# Reshaping an antibody against ribosomal protein bS16

The starting design is an antibody Fv modelled against bS16, a protein of the bacterial small ribosomal subunit. It lays an acidic heavy-chain loop against basic target residues, while its light chain covers a neighbouring, more hydrophobic surface.

Target: MTVIRLTRMGRKKRPFYRIAVTDSRKRRDGGWIELIGYYNPMTKELQVDNERVDYWVGVGAQLSDRVKKITGR

Starting design: VH: QVQLVQSGAEVKKPGSSVKVSCKASGGTFSSYLISWVRQAPGQGLEWMGGIILRSGRTNYAQKFQGRVTITADESTSTAYMELSSLRSEDTAVYYCAREEYIPVDDDDEIDKKQEIWGQGTTVTVSS VL: QSALTQPASVSASPGQSITISCTGTSSDVNPLMPTSWYQQHPGKAPKLLIFDVSNRPSGVSHRFSGSKSGNTASLTISGLQAEDEADYYCASEGINAKLVFGTGTKVTVL

Modelled complex:
């Protein structure tokens, strides 16, 4: 199952995220399928490639609840 | 231990093309990203482009758009960079770099990164 | 395309600390984008020192530390040693494999 989700960078007290396309079945065999954005929850700054989100959703990828919320989808 | 071995030095004439190979040795070629970076004599590092292996997408620096093609062949664990319409200003050392991020299920841990560089390939463009 | 701005050179005596700045002039360096630092000795490929602003890969000395404030990333080398004499580059990661290098800093150990 392909999921668009947040992956944390930085330490717990100052979280900063990449928005990544992942395969939930292959997590231990590799990293991301594609990196499509960044999100800072402390400042609410968001950068996302909406064209890539549309592509992946169109081929059956699911958005995590957090990604739905921050992108307004 | 995985090493990236690049093809040997090349001398090219203006207007021709060069294709540099980058082969993973001592392991598999499975990576998230292969990047190509060049460095002209006495100059800094310059990103040319990259390929995201799992999706097959490429992205090129605007300066090289239309002249560079980056490909990968998983059956031979080899990536390629081809630069066309060569000029004397393209004289440089060309590097490939492989990186992989390993996501961690634990929110208290940071994703790990592995990064390996090839030895570089000198391309000289002269008449 | 703009590069990330670094000082051309920095010098100090052994045992001292130095800080190398890396500043963007546009959206090329966004506070959101991760920054990396590379060390390059003459005739060698670059070596990753810092990724994701402040993380050291395994095998990199704790004398190297990274930080970021606004559009400026910094590399600090503490306890400067002769082998630290090299060129240093910052880089900023972007979406879909994009990478932007800094202009480079030559570090001289006096």
């Amino acid at each position: 199952m392909t999921v668009i989700r947040l992956t944390r960078m930085g330490r717990k007290k100052r979280p900063f995220y990449r928005i990544a396309v992942t395969d939930s079945r292959k997590r231990r065999d590799g990293g991301w399928i594609e990196l499509i954005g960044y999100y800072n929850p402390m400042t609410k700054e968001l950068q996302v490639d909406n064209e890539r989100v549309d592509y992946w959703v169109g081929v059956g990828a699911q958005l995590s609840d957090r990604v739905k919320k921050i992108t307004g989808r | 231990q995985v090493q990236l071995v690049q093809s040997g030095a090349e001398v090219k004439k203006p207007g021709s093309s060069v294709k540099v190979s980058c082969k993973a040795s001592g392991g598999t070629f499975s990576s998230y990203l292969i990047s190509w970076v060049r460095q002209a004599p006495g100059q800094g590092l310059e990103w040319m482009g990259g390929i995201i292996l799992r999706s097959g997408r490429t992205n090129y620096a605007q300066k090289f758009q239309g002249r560079v093609t980056i490909t990968a062949d998983e059956s031979t664990s080899t990536a390629y960079m081809e630069l066309s319409s060569l000029r004397s200003e393209d004289t440089a050392v060309y590097y490939c770099a492989r990186e992989e991020y390993i996501p961690v299920d634990d929110d208290d841990e940071i994703d790990k990164k592995q990064e390996i560089w090839g030895q570089g390939t000198t391309v000289t463009v002269s008449s | 395309q703009s590069a990330l701005t670094q000082p051309a050179s920095v010098s100090a005596s052994p045992g001292q600390s130095i800080t190398i700045s890396c500043t963007g002039t546009s959206s090329d360096v966004n506070p959101l984008m991760p920054t990396s630092w590379y060390q390059q000795h003459p005739g060698k490929a670059p070596k990753l020192l810092i990724f994701d602003v402040s993380n050291r890969p395994s095998g990199v000395s704790h004398r190297f530390s990274g930080s970021k404030s606004g559009n400026t990333a910094s590399l600090t080398i503490s306890g400067l040693q002769a082998e630290d004499e090299a060129d240093y580059y910052c880089a900023s990661e972007g979406i879909n494999a994009k990478l932007v290098f800094g202009t480079g800093t030559k570090v001289t150990v006096l």

Binder residues are marked HC (heavy chain) or LC (light chain) and numbered sequentially along each chain. Unmarked residues belong to the target. All structures are predictions, and every verdict on binding is computed from them, not measured.

In CDR-H3, HC Asp105 and HC Asp108 form salt bridges with Arg27 and Lys12. HC Arg57 pairs with Glu34, and LC Asp52 and LC Glu93 both pair with Arg18. LC Leu32, LC Pro34 and LC Ile95 gather around Tyr38. Each trial modifies the baseline, the best design so far.

## What comes of HC Arg54 to Ala, Asp105 to Glu, Asp108 to Leu and Asp111 to Asn?

Predicted binding is sharply reduced, and the starting design stays. No reliable pose emerges, so the new contacts are unknown. The substitutions remove the side chain resting on Ile33 and two CDR-H3 negative charges, including the partner of Lys12, which plausibly hurts on so basic a surface.

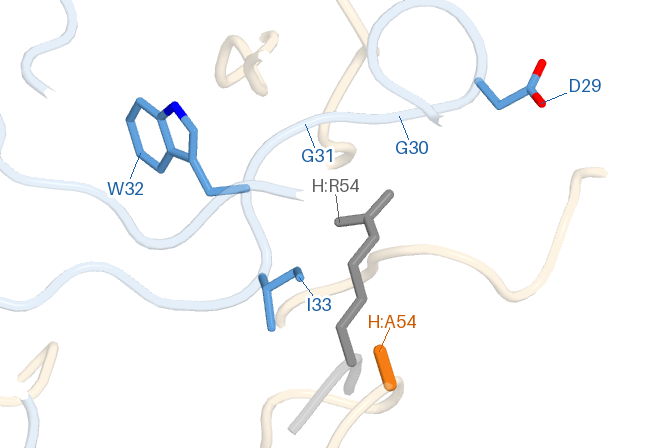
HC Arg54 to Ala, overlaid on the earlier pose near Trp32 and Ile33, with the old side chain gray, the new one orange and the target blue. Each close-up shows one of several predicted models, with close polar atoms joined by dashes; the text counts only contacts that most of the models share.

## How do HC Asp107 to Ser and LC Glu93 to Met fare?

The pair ranks lower and is dropped. HC Ser107 lacks the old backbone hydrogen bond to Arg8. LC Met93 hydrogen-bonds to Tyr38 through its backbone but cannot form a salt bridge with Arg18, a likely cost.

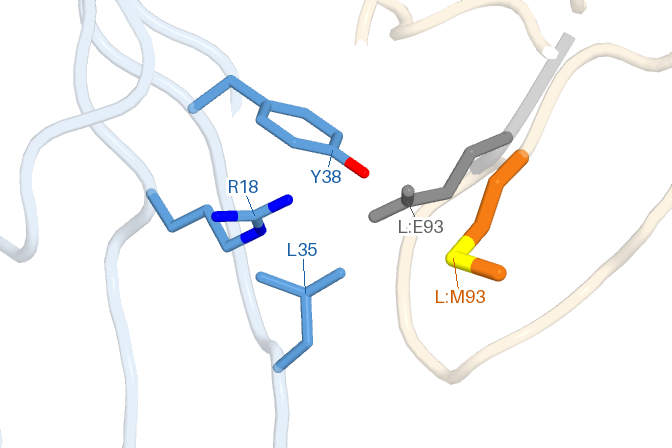
LC Glu93 to Met beside Arg18, Leu35 and Tyr38.

## What about HC Ser55 to Asn and LC Asn96 to Ser?

Predicted affinity is lower, so neither is kept. HC Asn55 only grazes Ile33 and Glu34, as the serine did, and now brushes Trp56. LC Ser96 preserves the hydrogen bond to Asp49. These contacts do not explain the decline.

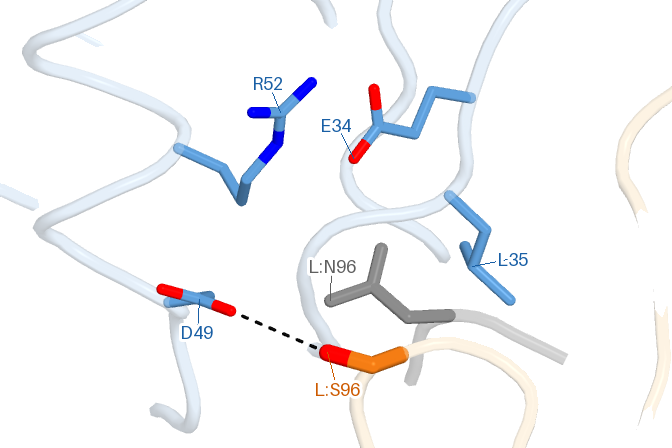
LC Asn96 to Ser near Leu35 and Asp49.

## Where do HC Arg54 to Ile, HC Glu100 to Arg, LC Leu32 to Asp and LC Glu93 to Gln lead?

This variant underperforms in silico and is set aside. HC Ile54 still meets Ile33, and HC Arg100 reaches Asp29. LC Asp32 hydrogen-bonds to Asn40, but gives up the leucine's packing on Tyr38 and Leu46 and puts a negative charge near Glu45. LC Gln93 loses the Arg18 salt bridge. Either light-chain change could be responsible.

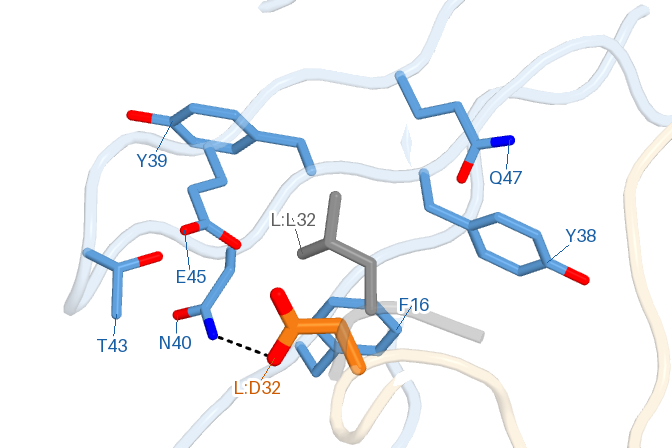
LC Leu32 to Asp among Phe16, Tyr38, Asn40 and Glu45.

## What happens with HC Ser55 to Leu and Val104 to Gly?

Predicted binding is improved, and this becomes the baseline. Where serine hardly reached the target, HC Leu55 in CDR-H2 lies against Ile33, Glu34 and Trp56, probably burying greasy surface that a small polar residue cannot.

HC Gly104 makes a backbone hydrogen bond to Arg5, whereas the valine had no stable contact. Further along the loop, HC Asp108 trades Lys12 for Arg8, and HC Ile110 settles against Arg8 and Arg11. Glycine's flexibility may allow this, though the two substitutions cannot be credited separately.

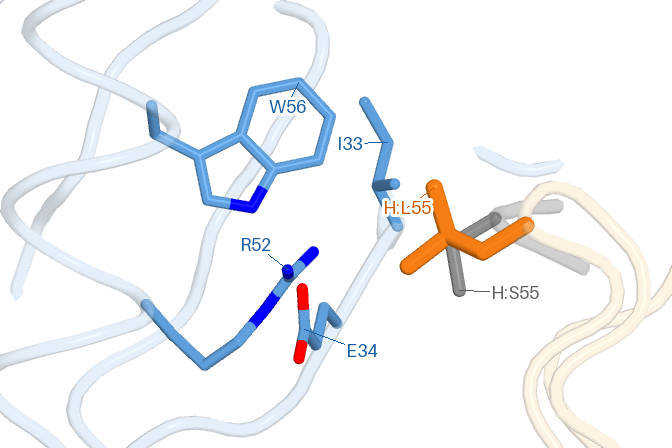
HC Ser55 to Leu beside Ile33, Glu34 and Trp56.

## How does the design respond to LC Asn30 to Ser and Asp52 to Glu?

It ranks far lower, and the baseline holds. LC Ser30 keeps the hydrogen bond to Gln47, and LC Glu52 keeps both Met9 and the Arg18 salt bridge. Elsewhere, LC Asn55 loses its hydrogen bond to the Met9 backbone and HC Ile110 leaves Arg11. The longer acid may disturb its neighbours, but the contacts hardly account for so large a fall.

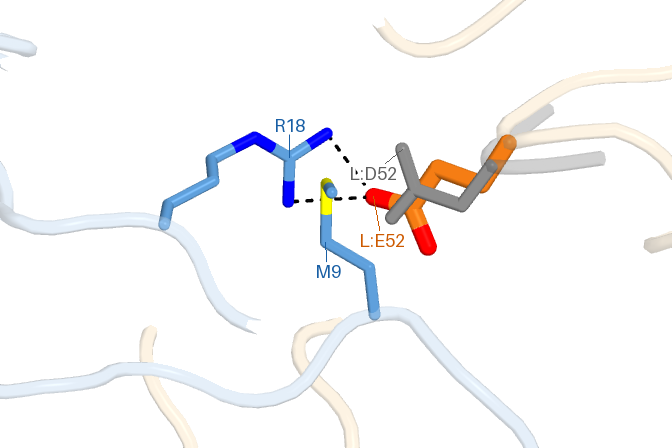
LC Asp52 to Glu next to Met9 and Arg18.

## What do HC Ile52 to Gln, HC Arg54 to Leu, HC Ile102 to Tyr and LC Met33 to Leu do?

Predicted affinity is much lower, and all are discarded. In the baseline, HC Arg54 pairs with Asp23, hydrogen-bonds to the Gly30 backbone and rests on Ile33. Leucine does none of this, making it the leading suspect. HC Gln52 remains peripheral, and new packing by HC Tyr102 on Gly30 and LC Leu33 on Tyr38 does not rescue the variant.

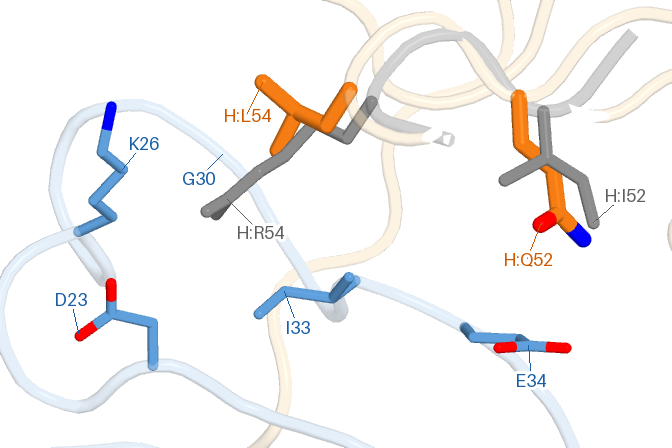
HC Arg54 to Leu and Ile52 to Gln near Asp23, Gly30, Ile33 and Glu34.

## How do LC Asp52 to Thr and Ser54 to Val compare?

They underperform badly in silico and are left behind. LC Thr52 touches Met9 and Phe16 but forfeits the Arg18 salt bridge, while LC Val54 newly engages Arg14. The pose shifts: HC Glu99 picks up Arg18, HC Tyr101 lets go of it, and HC Gly104 loses Arg5. The aspartate may help hold the Fv in position.

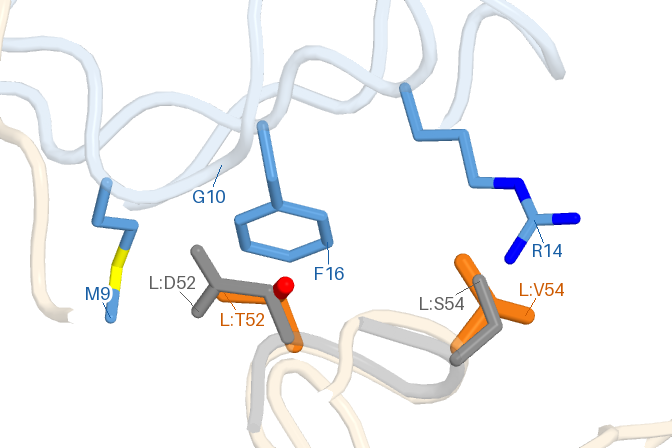
LC Asp52 to Thr and Ser54 to Val near Met9, Arg14 and Phe16, with the old binder overlaid on the new pose.

## What follows from HC Leu55 to Pro and Ile102 to Arg?

Predicted binding drops steeply, so the baseline is unchanged. The variant has no dependable pose to interpret. Proline removes the leucine that covered Ile33 and Trp56 and restricts the backbone, while arginine adds positive charge at a position bordering Arg27. Both are plausible liabilities.

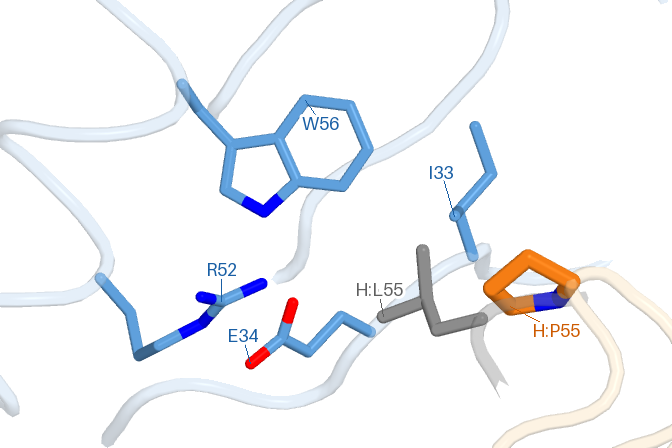
HC Leu55 to Pro near Ile33, Glu34 and Trp56.

## What results from HC Gly104 to Asp with LC Asp52 to Glu, Ile95 to Leu and Asn96 to His?

The combination ranks lower and is not kept. LC Leu95 extends its packing to Gly37 and Tyr38, LC His96 hydrogen-bonds to Asp49, and LC Glu52 retains Arg18. However, HC Asp104 loses the backbone bond to Arg5, and the loop's salt bridge to Arg8 and packing on Arg11 and Thr7 disappear. Loop shape may matter more here than an extra acid.

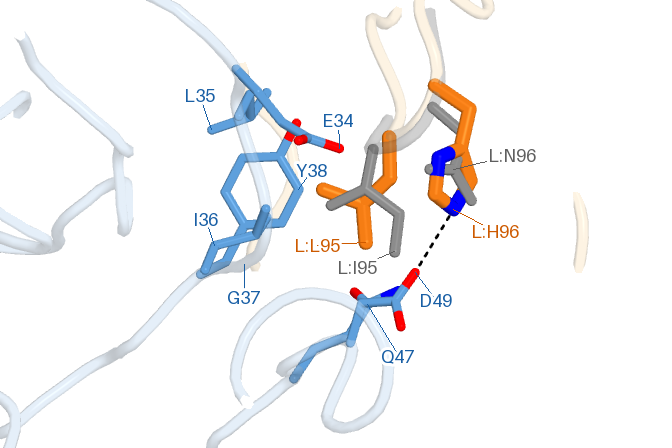
LC Ile95 to Leu and Asn96 to His along Leu35, Ile36, Tyr38 and Asp49.

## What is the effect of HC Ser30 to Ala with LC Asn30 to Lys, Gly94 to Ser and Asn96 to Ser?

Predicted affinity is far lower, and the baseline stands. LC Lys30 loses the hydrogen bond to Gln47. The other substituted positions make little or no contact before or after. HC Asp108 also parts from Arg8, and LC Ile95 from Leu35, so some of the damage may be indirect.

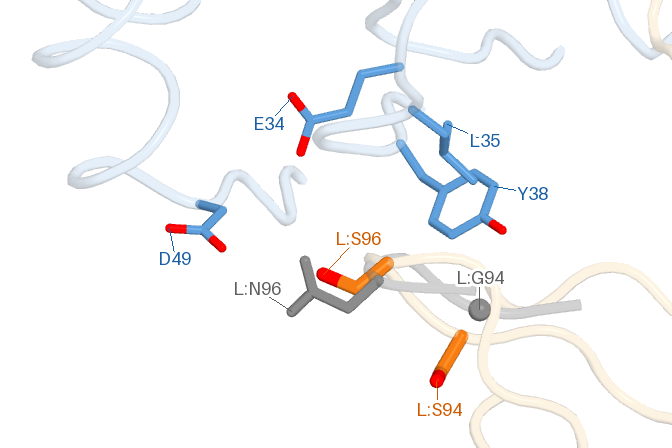
LC Asn96 to Ser and Gly94 to Ser near Leu35, Tyr38 and Asp49.

## Where does the design land with HC Leu53 to His, HC Pro103 to Tyr, HC Asp107 to Glu and LC Pro31 to Asn?

It outperforms the baseline in silico, and all four substitutions carry forward. The proline at HC position 103 touched Thr7 and Trp32. Tyrosine keeps those, spreads across Arg5, Thr22, Arg27 and Gly31, and hydrogen-bonds to the Asp23 backbone. A broad ring with a polar tip seems well suited to this mixed surface.

HC Glu107 exchanges a salt bridge with Arg5 for packing on Arg5, Leu6 and Arg66, with hydrogen bonds to Ser64 and the Leu6 backbone. LC Asn31 hydrogen-bonds to Asn40 and Glu45, where proline had no lasting contact. HC His53, like the leucine before it, makes no consistent contact. The gain belongs to the group as a whole.

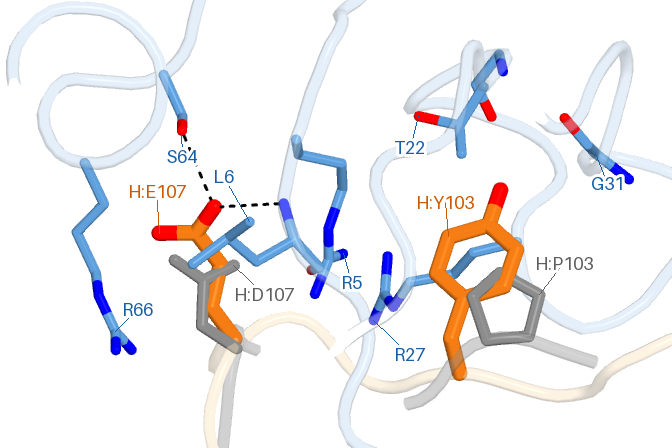
HC Pro103 to Tyr and Asp107 to Glu among Arg5, Leu6, Asp23, Arg27, Ser64 and Arg66.

## What do HC Gly104 to Ala and LC Leu32 to Glu bring?

Predicted binding is greatly reduced, and both are rejected. No pose is trustworthy, leaving only the old contacts as clues. Even a methyl group might disturb the backbone that bonds to Arg5. Glutamate, meanwhile, replaces a leucine nestled against Tyr38, Tyr39 and Glu45, where it could meet charge repulsion.

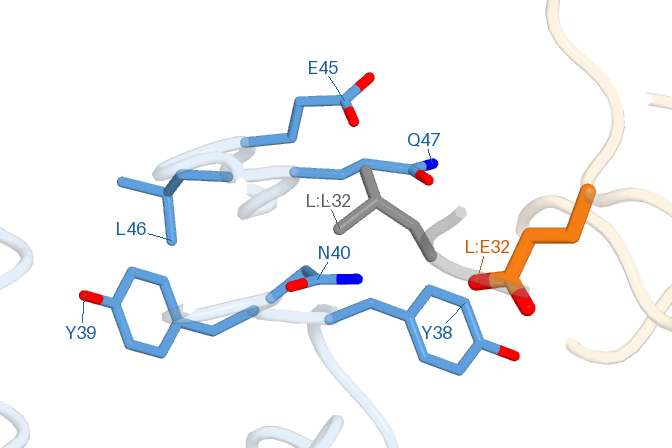
LC Leu32 to Glu, overlaid on the earlier pose near Tyr38, Tyr39 and Glu45.

## How does the variant with HC Arg54 to Lys, HC Leu55 to Ser, HC Asp111 to Ala and LC Asn31 to Ile perform?

It ranks lower, leaving the baseline in place. HC Ala111 keeps a main-chain bond with Arg8 but loses the aspartate's hydrogen bond to Thr7 and salt bridge with Arg18. HC Lys54 leaves Gly30 and Ile33, HC Ser55 no longer covers Ile33 and Trp56, and LC Ile31 drops the bonds to Asn40 and Glu45. Any of these losses could contribute.

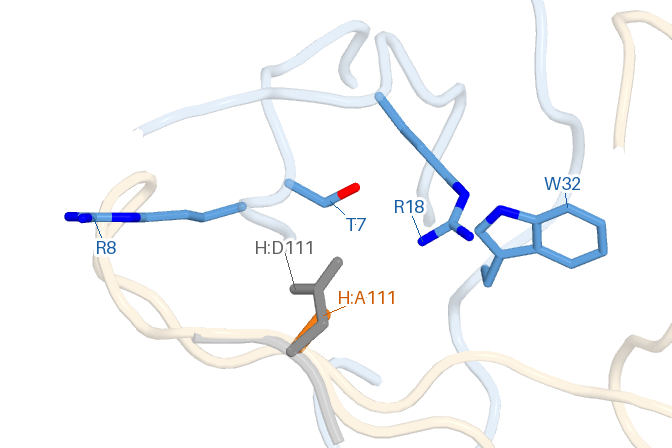
HC Asp111 to Ala beside Thr7, Arg8 and Arg18.

## And what of HC Arg54 to Lys with LC Asn96 to Gly?

Predicted affinity is lower, so the pair is dropped. LC Gly96 gains a main-chain hydrogen bond with Leu35, which the asparagine only skimmed. HC Lys54 again loses Gly30 and Ile33 and sits near the like-charged Lys26, while HC Tyr103 loses its bond to Asp23. Positive charge alone apparently cannot replace arginine's reach and hydrogen bonding.

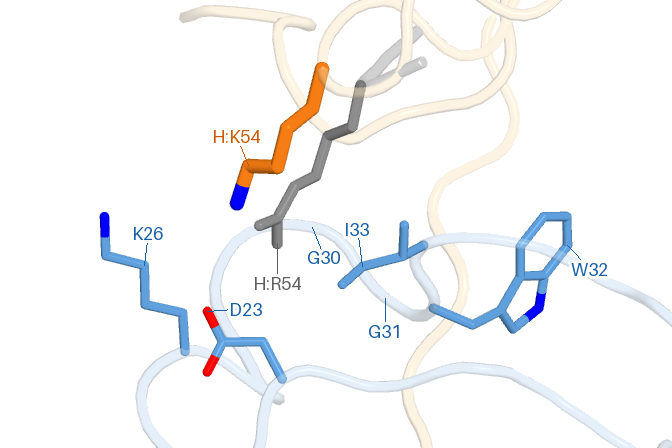
HC Arg54 to Lys near Lys26, Gly30 and Ile33.

## The best design and what bS16 wants

The best design combines HC His53, Leu55, Tyr103, Gly104 and Glu107 with LC Asn31. It ranks far higher than the start, with a confidently predicted interface.

Final design: VH: QVQLVQSGAEVKKPGSSVKVSCKASGGTFSSYLISWVRQAPGQGLEWMGGIIHRLGRTNYAQKFQGRVTITADESTSTAYMELSSLRSEDTAVYYCAREEYIYGDDEDEIDKKQEIWGQGTTVTVSS VL: QSALTQPASVSASPGQSITISCTGTSSDVNNLMPTSWYQQHPGKAPKLLIFDVSNRPSGVSHRFSGSKSGNTASLTISGLQAEDEADYYCASEGINAKLVFGTGTKVTVL

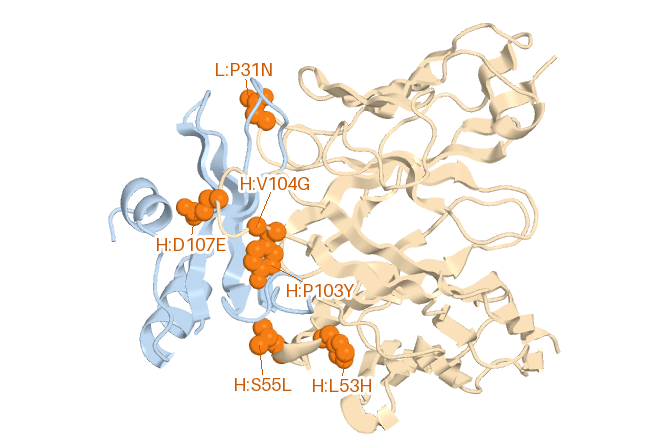
The final complex, with the target pale blue, the binder pale orange and side chains that differ from the start as orange spheres.

Because substitutions always came in groups, preferences at single positions are inferences. The predictions favor acids facing the target's arginines: HC Asp105 at Arg27, HC Asp108 at Arg8 and Arg66, and HC Asp111, LC Asp52 and LC Glu93 around Arg18. Within CDR-H3, they also favor a broad aromatic at 103, glycine at 104 and glutamate's longer reach at 107.

Hydrophobic side chains suit HC 55, against Ile33 and Trp56, and LC 32 and 95, along the stretch from Leu35 to Tyr39. Arginine is favored at HC 54 for its bond to the Gly30 backbone, and a small polar side chain at LC 31 for Asn40 and Glu45.

The changes to avoid, judging by the predictions, are neutralizing the acids around Arg18, placing an acid at LC 32 near Glu45, and replacing HC Arg54 or HC Gly104. Even conservative swaps need care, since both variants with glutamate at LC 52 rank lower despite keeping its salt bridge.